# Swapping antibody side chains against an acyl carrier protein

The target is an acyl carrier protein from Streptomyces.

Target sequence: MASDREELLTQLTEFVQERLLSEPDPQGLAPDTPLLEWGILTSMNTAQLLTYIRDELGTNIPPTELTGTNFQNLDSITDLVLTLR

Starting antibody Fv, with heavy (HC) and light (LC) chains each numbered sequentially: VH: DVQLQESGPSLVKPSQTLSLTCSVTGDSITSDVWSWIRKFPGNRLEYMGYVRPSGNTIYNPSLKSRISITRDTSKNQYYLDLNSVTTEDTATYYCANLVKDYWGQGTLVTVSA VL: DIVLTQSPATLSVTPGNSVSLSCRASQSITDALHWYQQKSHESPRLLIKYASELLSGIPSRFSGSGSGTDFTLSINSVETEDFGMYFCQQGSDVLRTFGGGTKLEIK

Modelled complex:
Amino acid sequence: MASDREELLTQLTEFVQERLLSEPDPQGLAPDTPLLEWGILTSMNTAQLLTYIRDELGTNIPPTELTGTNFQNLDSITDLVLTLR
Amino acid sequence: DVQLQESGPSLVKPSQTLSLTCSVTGDSITSDVWSWIRKFPGNRLEYMGYVRPSGNTIYNPSLKSRISITRDTSKNQYYLDLNSVTTEDTATYYCANLVKDYWGQGTLVTVSA
Amino acid sequence: DIVLTQSPATLSVTPGNSVSLSCRASQSITDALHWYQQKSHESPRLLIKYASELLSGIPSRFSGSGSGTDFTLSINSVETEDFGMYFCQQGSDVLRTFGGGTKLEIK
Repeated sequence: MASDREELLTQLTEFVQERLLSEPDPQGLAPDTPLLEWGILTSMNTAQLLTYIRDELGTNIPPTELTGTNFQNLDSITDLVLTLR
Repeated sequence: DVQLQESGPSLVKPSQTLSLTCSVTGDSITSDVWSWIRKFPGNRLEYMGYVRPSGNTIYNPSLKSRISITRDTSKNQYYLDLNSVTTEDTATYYCANLVKDYWGQGTLVTVSA
Repeated sequence: DIVLTQSPATLSVTPGNSVSLSCRASQSITDALHWYQQKSHESPRLLIKYASELLSGIPSRFSGSGSGTDFTLSINSVETEDFGMYFCQQGSDVLRTFGGGTKLEIK
């Protein structure tokens, strides 16, 4: 039951940590790490994330949902993807 | 009750290094991002750079290799070093946490011969 | 770099009138635009984050709107305590930048 959200969060965390970051963070990413405020997620690499979510996770995020609130952390992104499924 | 306080010289000669300290009380400098921002005499603000909880730093490219932001987590302080200053570096320097809207009072640093 | 252009540079207003301050971004920053106020001899103060989210303790006469590249800070019925500098700041990119500021002054 919670495993669907947990699996999605894990997939998104791994993508951001391993495929978007050019340097690993030794502390790792927490679900509430402020991705935008800490400069981890930027306008340029958000496009890569959207491509991953569409192509690998099967969800197309409409442009109206591309907000700082929705993309502020991994929890917010996970919840947005779940809502759109 | 978070307080940030800048300290350091108010007068620096050209070509020297400007060094400032931000002392933080009431919050941990390893739990968030901490910034240096300066305000020029014409009221323009410049975001100089910040340090992440990991210790990684991001610097404004306009300051290139002149800027260094470091910290001492045991003292809960972080620092600004700006090398090779000119009179154009005269400004009020702020330490800040923009996530939580914490600012120091600011310290005016004049660069003059 | 993302450049933020604020206009006008100076805005003179009689207290009680309403004003709008503009901030334009050189590329889309979605809603990652924040507004600061700085009065003389004070540190900056955050008024609005994410274009329209008014912070606790900020008077309701302040409001923000916009997304993408065009953003507006509105002050309905300006009070004497509102005079000072207003800055926009983008938080969309790893390098954060401020706009040039708008000075709000008494007419």

All structures and changes in binding described here are computed predictions, not laboratory measurements.

## 1. What do LC p.Tyr50Trp, p.Ser92Asp and p.Asp93Thr do together?

Computed binding goes down, so the starting design remains the parent, the design on which the next trial is built. In the parent, LC Tyr50 rests against target Gly68, LC Ser92 makes a backbone-to-backbone hydrogen bond with target Ser43, and LC Asp93 grazes target Thr42. The variant cannot be placed reliably on the target, so contacts offer no explanation and no single swap can be blamed.

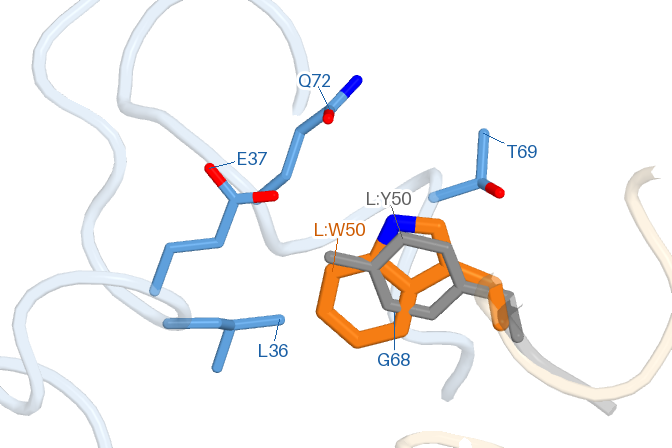
LC p.Tyr50Trp near target Leu36, Glu37 and Gly68, with the old side chain gray, the new one orange and the target's residues blue. These views use one predicted model apiece and draw its polar contacts as dashes; the description keeps to bonds found in a majority of the models.

## 2. How does the design fare with LC p.Ala32Leu, p.Ser92Asp and p.Val94Ala?

Predicted binding is greatly improved, and this becomes the parent. In CDR-L1, LC Ala32 has no lasting contact with the target, whereas leucine reaches target Leu36, a natural hydrophobic partner. In CDR-L3, LC Asp92 keeps the backbone bond to target Ser43 and adds another hydrogen bond to it. LC Ala94 gives up most of valine's contact with target Gly39. The new contacts plausibly outweigh that loss, though this trial cannot divide the credit.

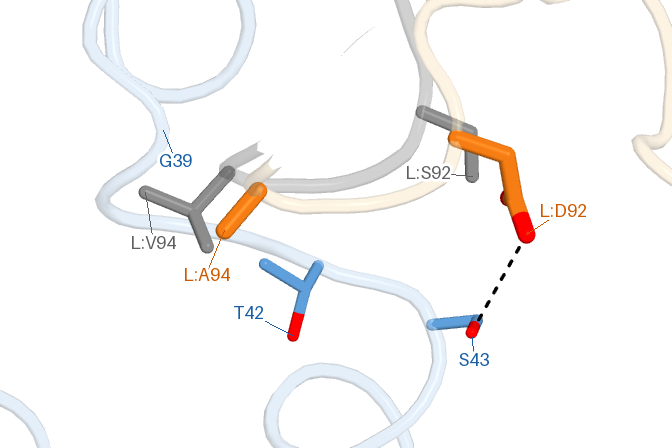
LC p.Ser92Asp and p.Val94Ala beside target Gly39, Thr42 and Ser43.

## 3. What follows from HC p.Pro53Asp with LC p.Ala94Val?

The pair is predicted to be very damaging, and the parent stays. HC Pro53, in CDR-H2, lies against target Trp38. Aspartate keeps that contact and meets target Gln27, but brings a negative charge close to target Asp25. Neighboring HC Arg52 trades its hydrogen bonds to the backbone of target Trp38 and Gly39 for a salt bridge with that aspartate on the target. LC residue 94 makes only marginal contact either way, so repulsion and the disturbed arginine are the likelier causes.

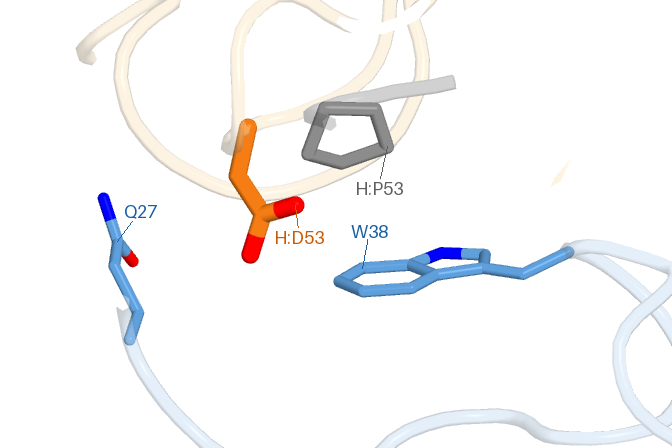
HC p.Pro53Asp with target Gln27 and Trp38.

## 4. Where do HC p.Arg52Tyr and LC p.Thr30Ser lead?

This variant is expected to be a much weaker binder and is set aside. HC Arg52 hydrogen-bonds to the backbone of target Trp38 and Gly39. Tyrosine bonds to and leans on the tryptophan but loses the glycine, perhaps because a single hydroxyl cannot span backbone groups as arginine's broad tip can. LC Ser30 also loses threonine's faint touch on target Leu66.

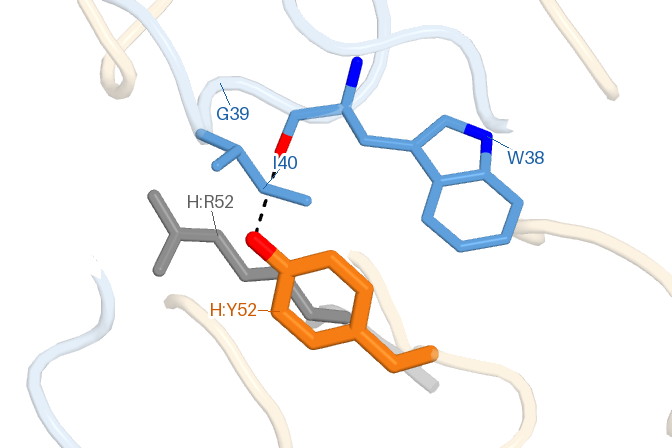
HC p.Arg52Tyr beside target Trp38, Gly39 and Ile40.

## 5. What happens with HC p.Tyr50Gly and p.Ser54Leu?

Computed binding goes down sharply, and neither swap is kept. In the parent, HC Tyr50 skims target Trp38 and Gly39, while HC Ser54 skims target Asp25 and Pro26. The variant yields no trustworthy arrangement of the complex. Removing an aromatic ring might leave CDR-H2 less well supported, but there are no contacts to test that idea.

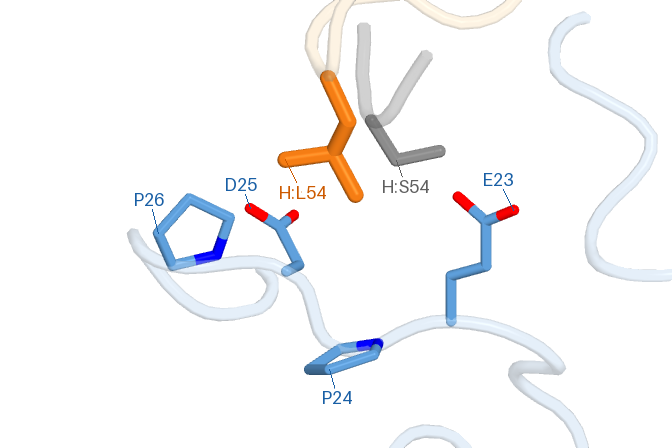
HC p.Ser54Leu near target Glu23, Pro24, Asp25 and Pro26.

## 6. What is the effect of LC p.Glu53Thr and p.Asp92Asn?

Predicted binding is essentially unchanged, and the parent is retained. LC Glu53, in CDR-L2, only brushes target Thr69, and threonine loses even that. LC Asn92 reproduces aspartate's hydrogen bonds with target Ser43, suggesting that this contact does not need a negative charge.

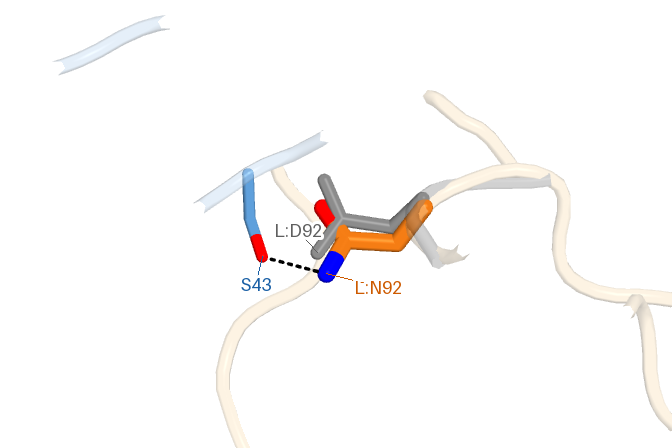
LC p.Asp92Asn beside target Ser43.

## 7. How do LC p.Tyr50Leu and p.Asp93Thr compare with the parent?

The combination is predicted to be advantageous and becomes the new parent. LC Leu50 sits against target Gly68 as tyrosine does, and LC Thr93 remains at the fringe of target Thr42. These contacts do not explain the gain. Removing a negative charge may suit this acidic target, but that is conjecture.

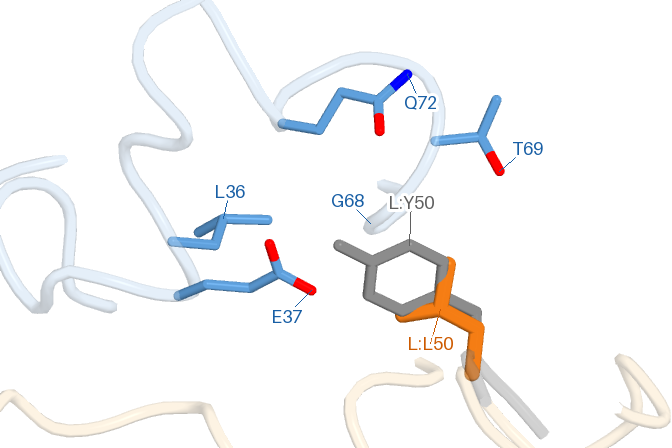
LC p.Tyr50Leu near target Leu36, Glu37 and Gly68.

## 8. What comes of LC p.Leu50Trp with p.Gly91Leu?

Computed binding goes up substantially, and both swaps are carried forward. Where LC Leu50 meets only target Gly68, tryptophan's broad ring also covers target Leu36 and Glu37. LC Leu91 adds a side chain where glycine has none and presses against target Glu37. That glutamate also gains a salt bridge with framework residue LC Lys49, while LC Arg96 loses a hydrogen bond to the backbone of target Leu36.

Closer packing around the glutamate, with its charge paired, probably underlies the gain. All the swaps of trial 1 are now present, so their effect evidently depends on the surrounding residues.

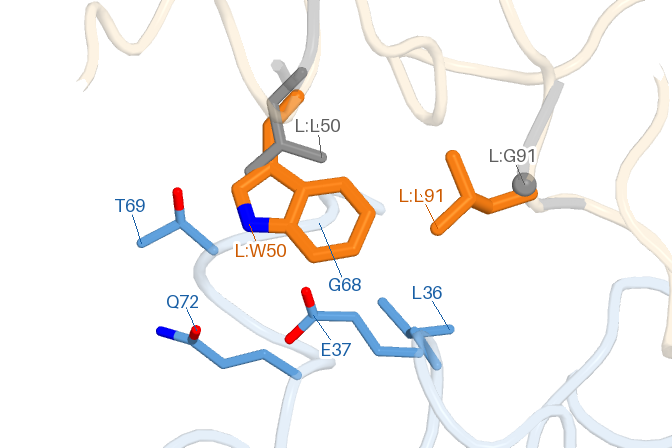
LC p.Leu50Trp and p.Gly91Leu with target Leu36, Glu37 and Gly68.

## 9. What do HC p.Asp32Arg, LC p.Thr30Tyr and LC p.Leu32Ile bring?

They are predicted to be very harmful, so the parent stands. HC Asp32, in CDR-H1, hydrogen-bonds to target Trp38, a bond that arginine fails to keep, and HC Tyr50 loses its hold on the same tryptophan. LC Ile32, which branches closer to the backbone than leucine, only grazes target Leu36. LC Tyr30 makes firmer contact with target Leu66, but this apparently cannot offset the losses.

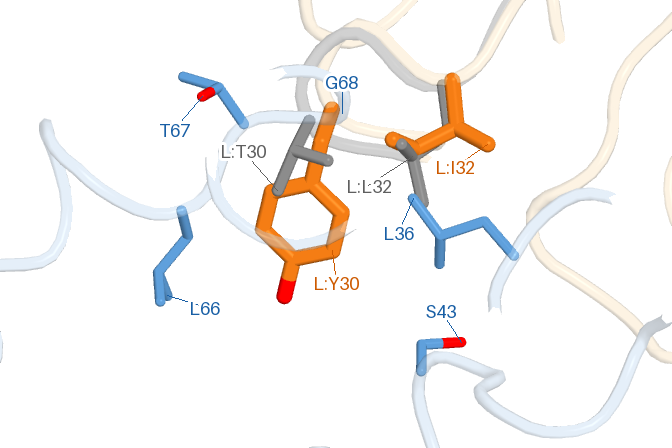
LC p.Leu32Ile and p.Thr30Tyr near target Leu36, Leu66 and Thr67.

## 10. How does the interface respond to HC p.Arg52Asp, HC p.Pro53Asp and LC p.Thr93Val?

Predicted binding is reduced, and the swaps are dropped. Short HC Asp52 makes none of arginine's bonds to the backbone of target Trp38 and Gly39. HC Asp53 still touches the tryptophan but again sits near the like charge of target Asp25, and HC Asn56 loses contact with target Glu23. LC Val93 is as peripheral as threonine, which points to the acidified CDR-H2 as the probable cause.

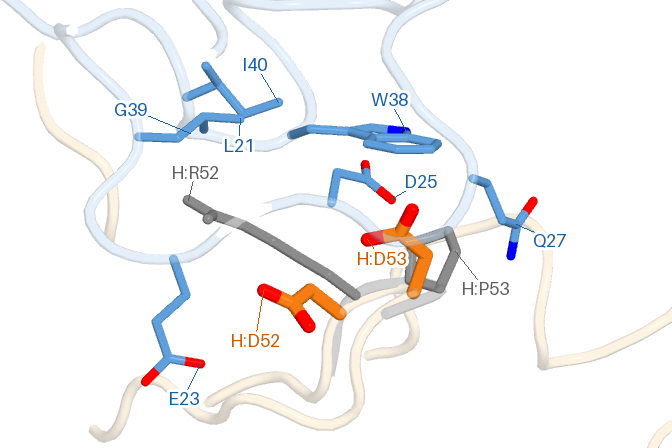
HC p.Pro53Asp and p.Arg52Asp near target Glu23, Asp25, Trp38 and Gly39.

## 11. What results from LC p.Asp31Ser with p.Trp50Leu?

A much weaker binder is expected, and the parent is kept. LC Asp31 nestles against target Thr67 and hydrogen-bonds to the backbone of target Gly68; serine does neither here. LC Leu50 keeps target Gly68 but lacks tryptophan's reach to target Leu36 and Glu37, and LC Leu91 also loses the glutamate. A new hydrogen bond from LC Glu53 to target Thr69 seems poor compensation for so much lost packing.

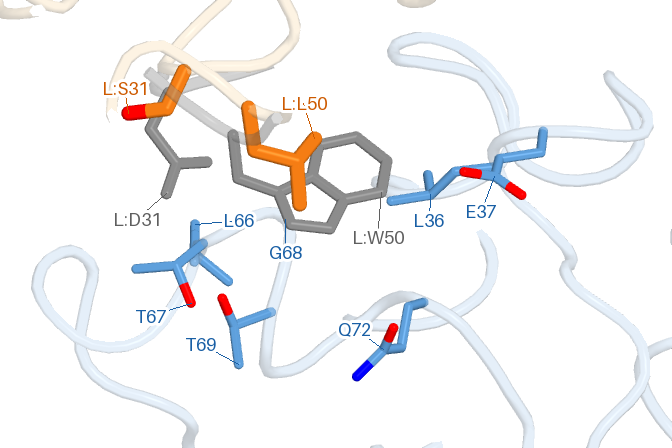
LC p.Trp50Leu and p.Asp31Ser with target Leu36, Glu37, Thr67 and Gly68.

## 12. What about HC p.Ser54Asn, LC p.Asp92Gly and LC p.Ala94Thr?

The set is predicted to be tolerated, with no clear gain, so the parent stays. HC Asn54 settles against target Asp25, which serine only skims. LC Thr94, like alanine, hardly meets target Gly39 and Thr42. LC Gly92 has no side chain yet still hydrogen-bonds to target Ser43, suggesting that the backbone does the essential work there.

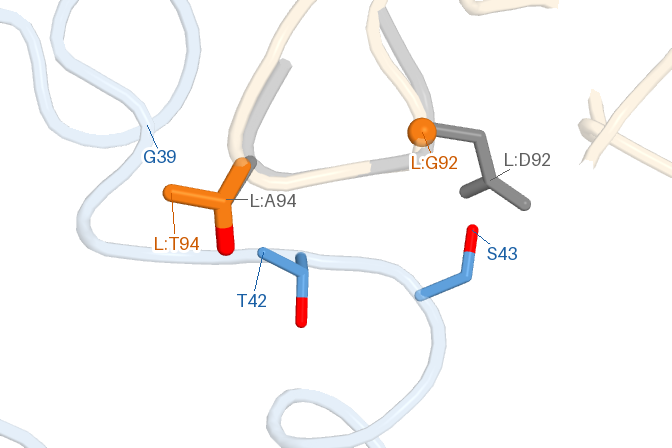
LC p.Asp92Gly and p.Ala94Thr beside target Gly39, Thr42 and Ser43.

## 13. Where do HC p.Ser31Phe, HC p.Val99Ile and LC p.Asp92Arg leave the design?

Computed binding goes down, and none is carried forward. HC Phe31 stays at the edge of target Trp38, as serine does. In CDR-H3, HC Ile99 extends valine's contact with target Glu37 to target Pro34 and Trp38. LC Arg92 keeps the backbone bond to target Ser43 but loses aspartate's additional hydrogen bond. Larger side chains may crowd the site, though the contacts identify no clear culprit.

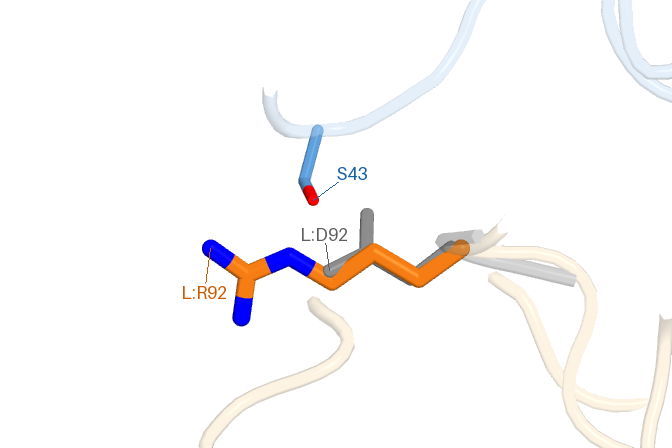
LC p.Asp92Arg beside target Ser43.

## 14. What happens when HC p.Ser31Ala accompanies LC p.Asp31Ser?

The pair is predicted to be harmful, leaving the parent in place. HC residue 31 only brushes target Trp38 before and after. LC Ser31 keeps the hydrogen bond to the backbone of target Gly68 this time, but loses aspartate's contact with target Thr67. That loss, shared with trial 11, is the likelier explanation.

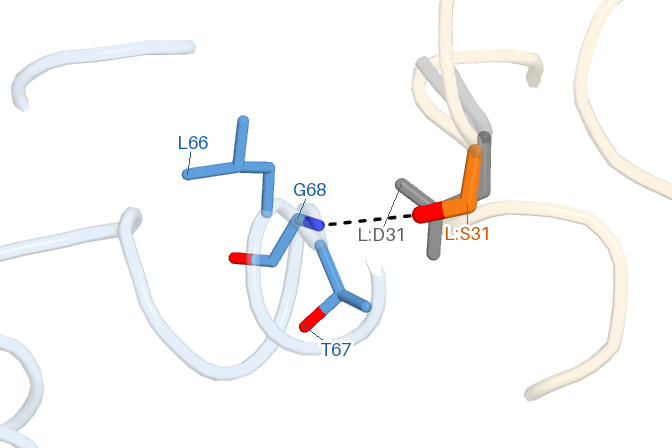
LC p.Asp31Ser near target Leu66, Thr67 and Gly68.

## 15. What is the outcome of HC p.Asp32Asn, HC p.Arg52Glu and LC p.Lys49Thr?

Predicted binding is greatly reduced, and the parent is retained. HC Asn32 preserves the hydrogen bond to target Trp38. HC Glu52, however, loses arginine's bonds to the backbone of target Trp38 and Gly39, as expected of a carboxylate that cannot donate to carbonyl oxygens. LC Thr49 gives up lysine's salt bridge with target Glu37. Losing these positive side chains probably drives the result, though their shares cannot be separated.

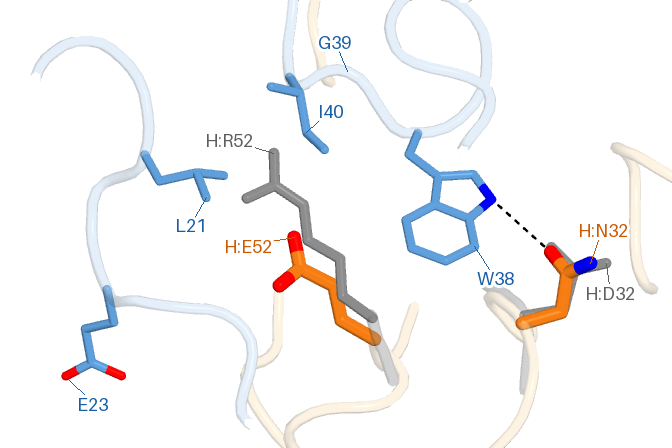
HC p.Arg52Glu and p.Asp32Asn near target Glu23, Trp38 and Gly39.

## 16. What do LC p.Asp92Ser and p.Ala94Val change?

These swaps are predicted to be harmless but no real advance, so the parent stays. LC Ser92 keeps the backbone bond and further hydrogen bonding to target Ser43, and LC Val94, like alanine, only skims target Gly39 and Thr42. Both restore starting residues, which hints that LC p.Ala32Leu supplies much of the gain in trial 2, although the background now differs.

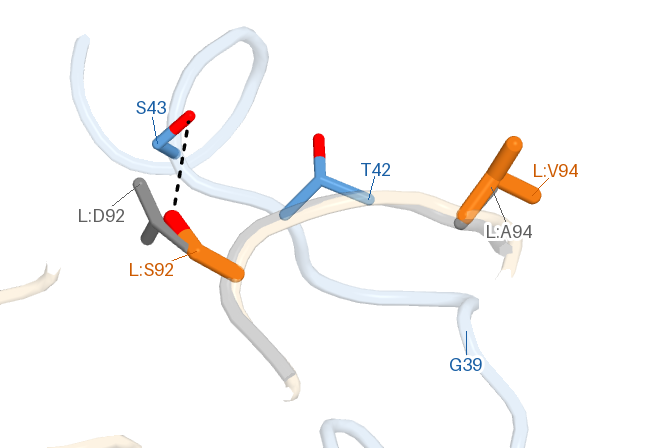
LC p.Asp92Ser and p.Ala94Val beside target Gly39, Thr42 and Ser43.

## The resulting design and what the target asks of it

The best design comes from trial 8 and is expected to be a much stronger binder than the start, with a confidently modelled interface. Its HC is unchanged, and its LC carries p.Ala32Leu, p.Tyr50Trp, p.Gly91Leu, p.Ser92Asp, p.Asp93Thr and p.Val94Ala.

Final sequence: VH: DVQLQESGPSLVKPSQTLSLTCSVTGDSITSDVWSWIRKFPGNRLEYMGYVRPSGNTIYNPSLKSRISITRDTSKNQYYLDLNSVTTEDTATYYCANLVKDYWGQGTLVTVSA VL: DIVLTQSPATLSVTPGNSVSLSCRASQSITDLLHWYQQKSHESPRLLIKWASELLSGIPSRFSGSGSGTDFTLSINSVETEDFGMYFCQQLDTALRTFGGGTKLEIK

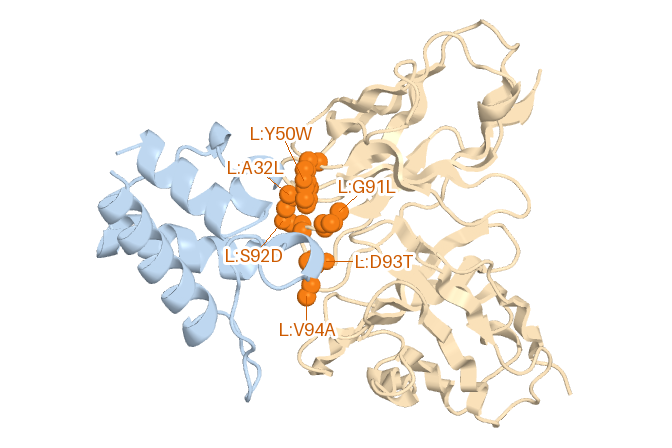
The whole final complex, with the target pale blue, the binder pale orange and side chains that differ from the start as orange spheres.

The predictions favor a binder that encloses target Leu36 through Gly39. On the HC side, this means a hydrogen-bonding aspartate or similar residue at 32, with Val33, Tyr50 and Pro53 around target Trp38, and Arg52 bonding to the adjacent backbone. On the LC side, it means hydrophobic bulk from Leu32, Trp50 and Leu91 over target Leu36 and Glu37, with Lys49 pairing the glutamate's charge and Arg96 bonding to its backbone. LC Asp31 is favored beside target Thr67 and Gly68.

LC 92 appears to work mainly through its backbone and accepts aspartate, asparagine, serine or glycine, while LC 94 accepts alanine, valine or threonine. Since swaps always come in groups, these individual preferences are inferences. The predictions argue against replacing HC Arg52, placing an acidic side chain near target Asp25, or thinning the LC packing over target Leu36, Glu37 and Thr67.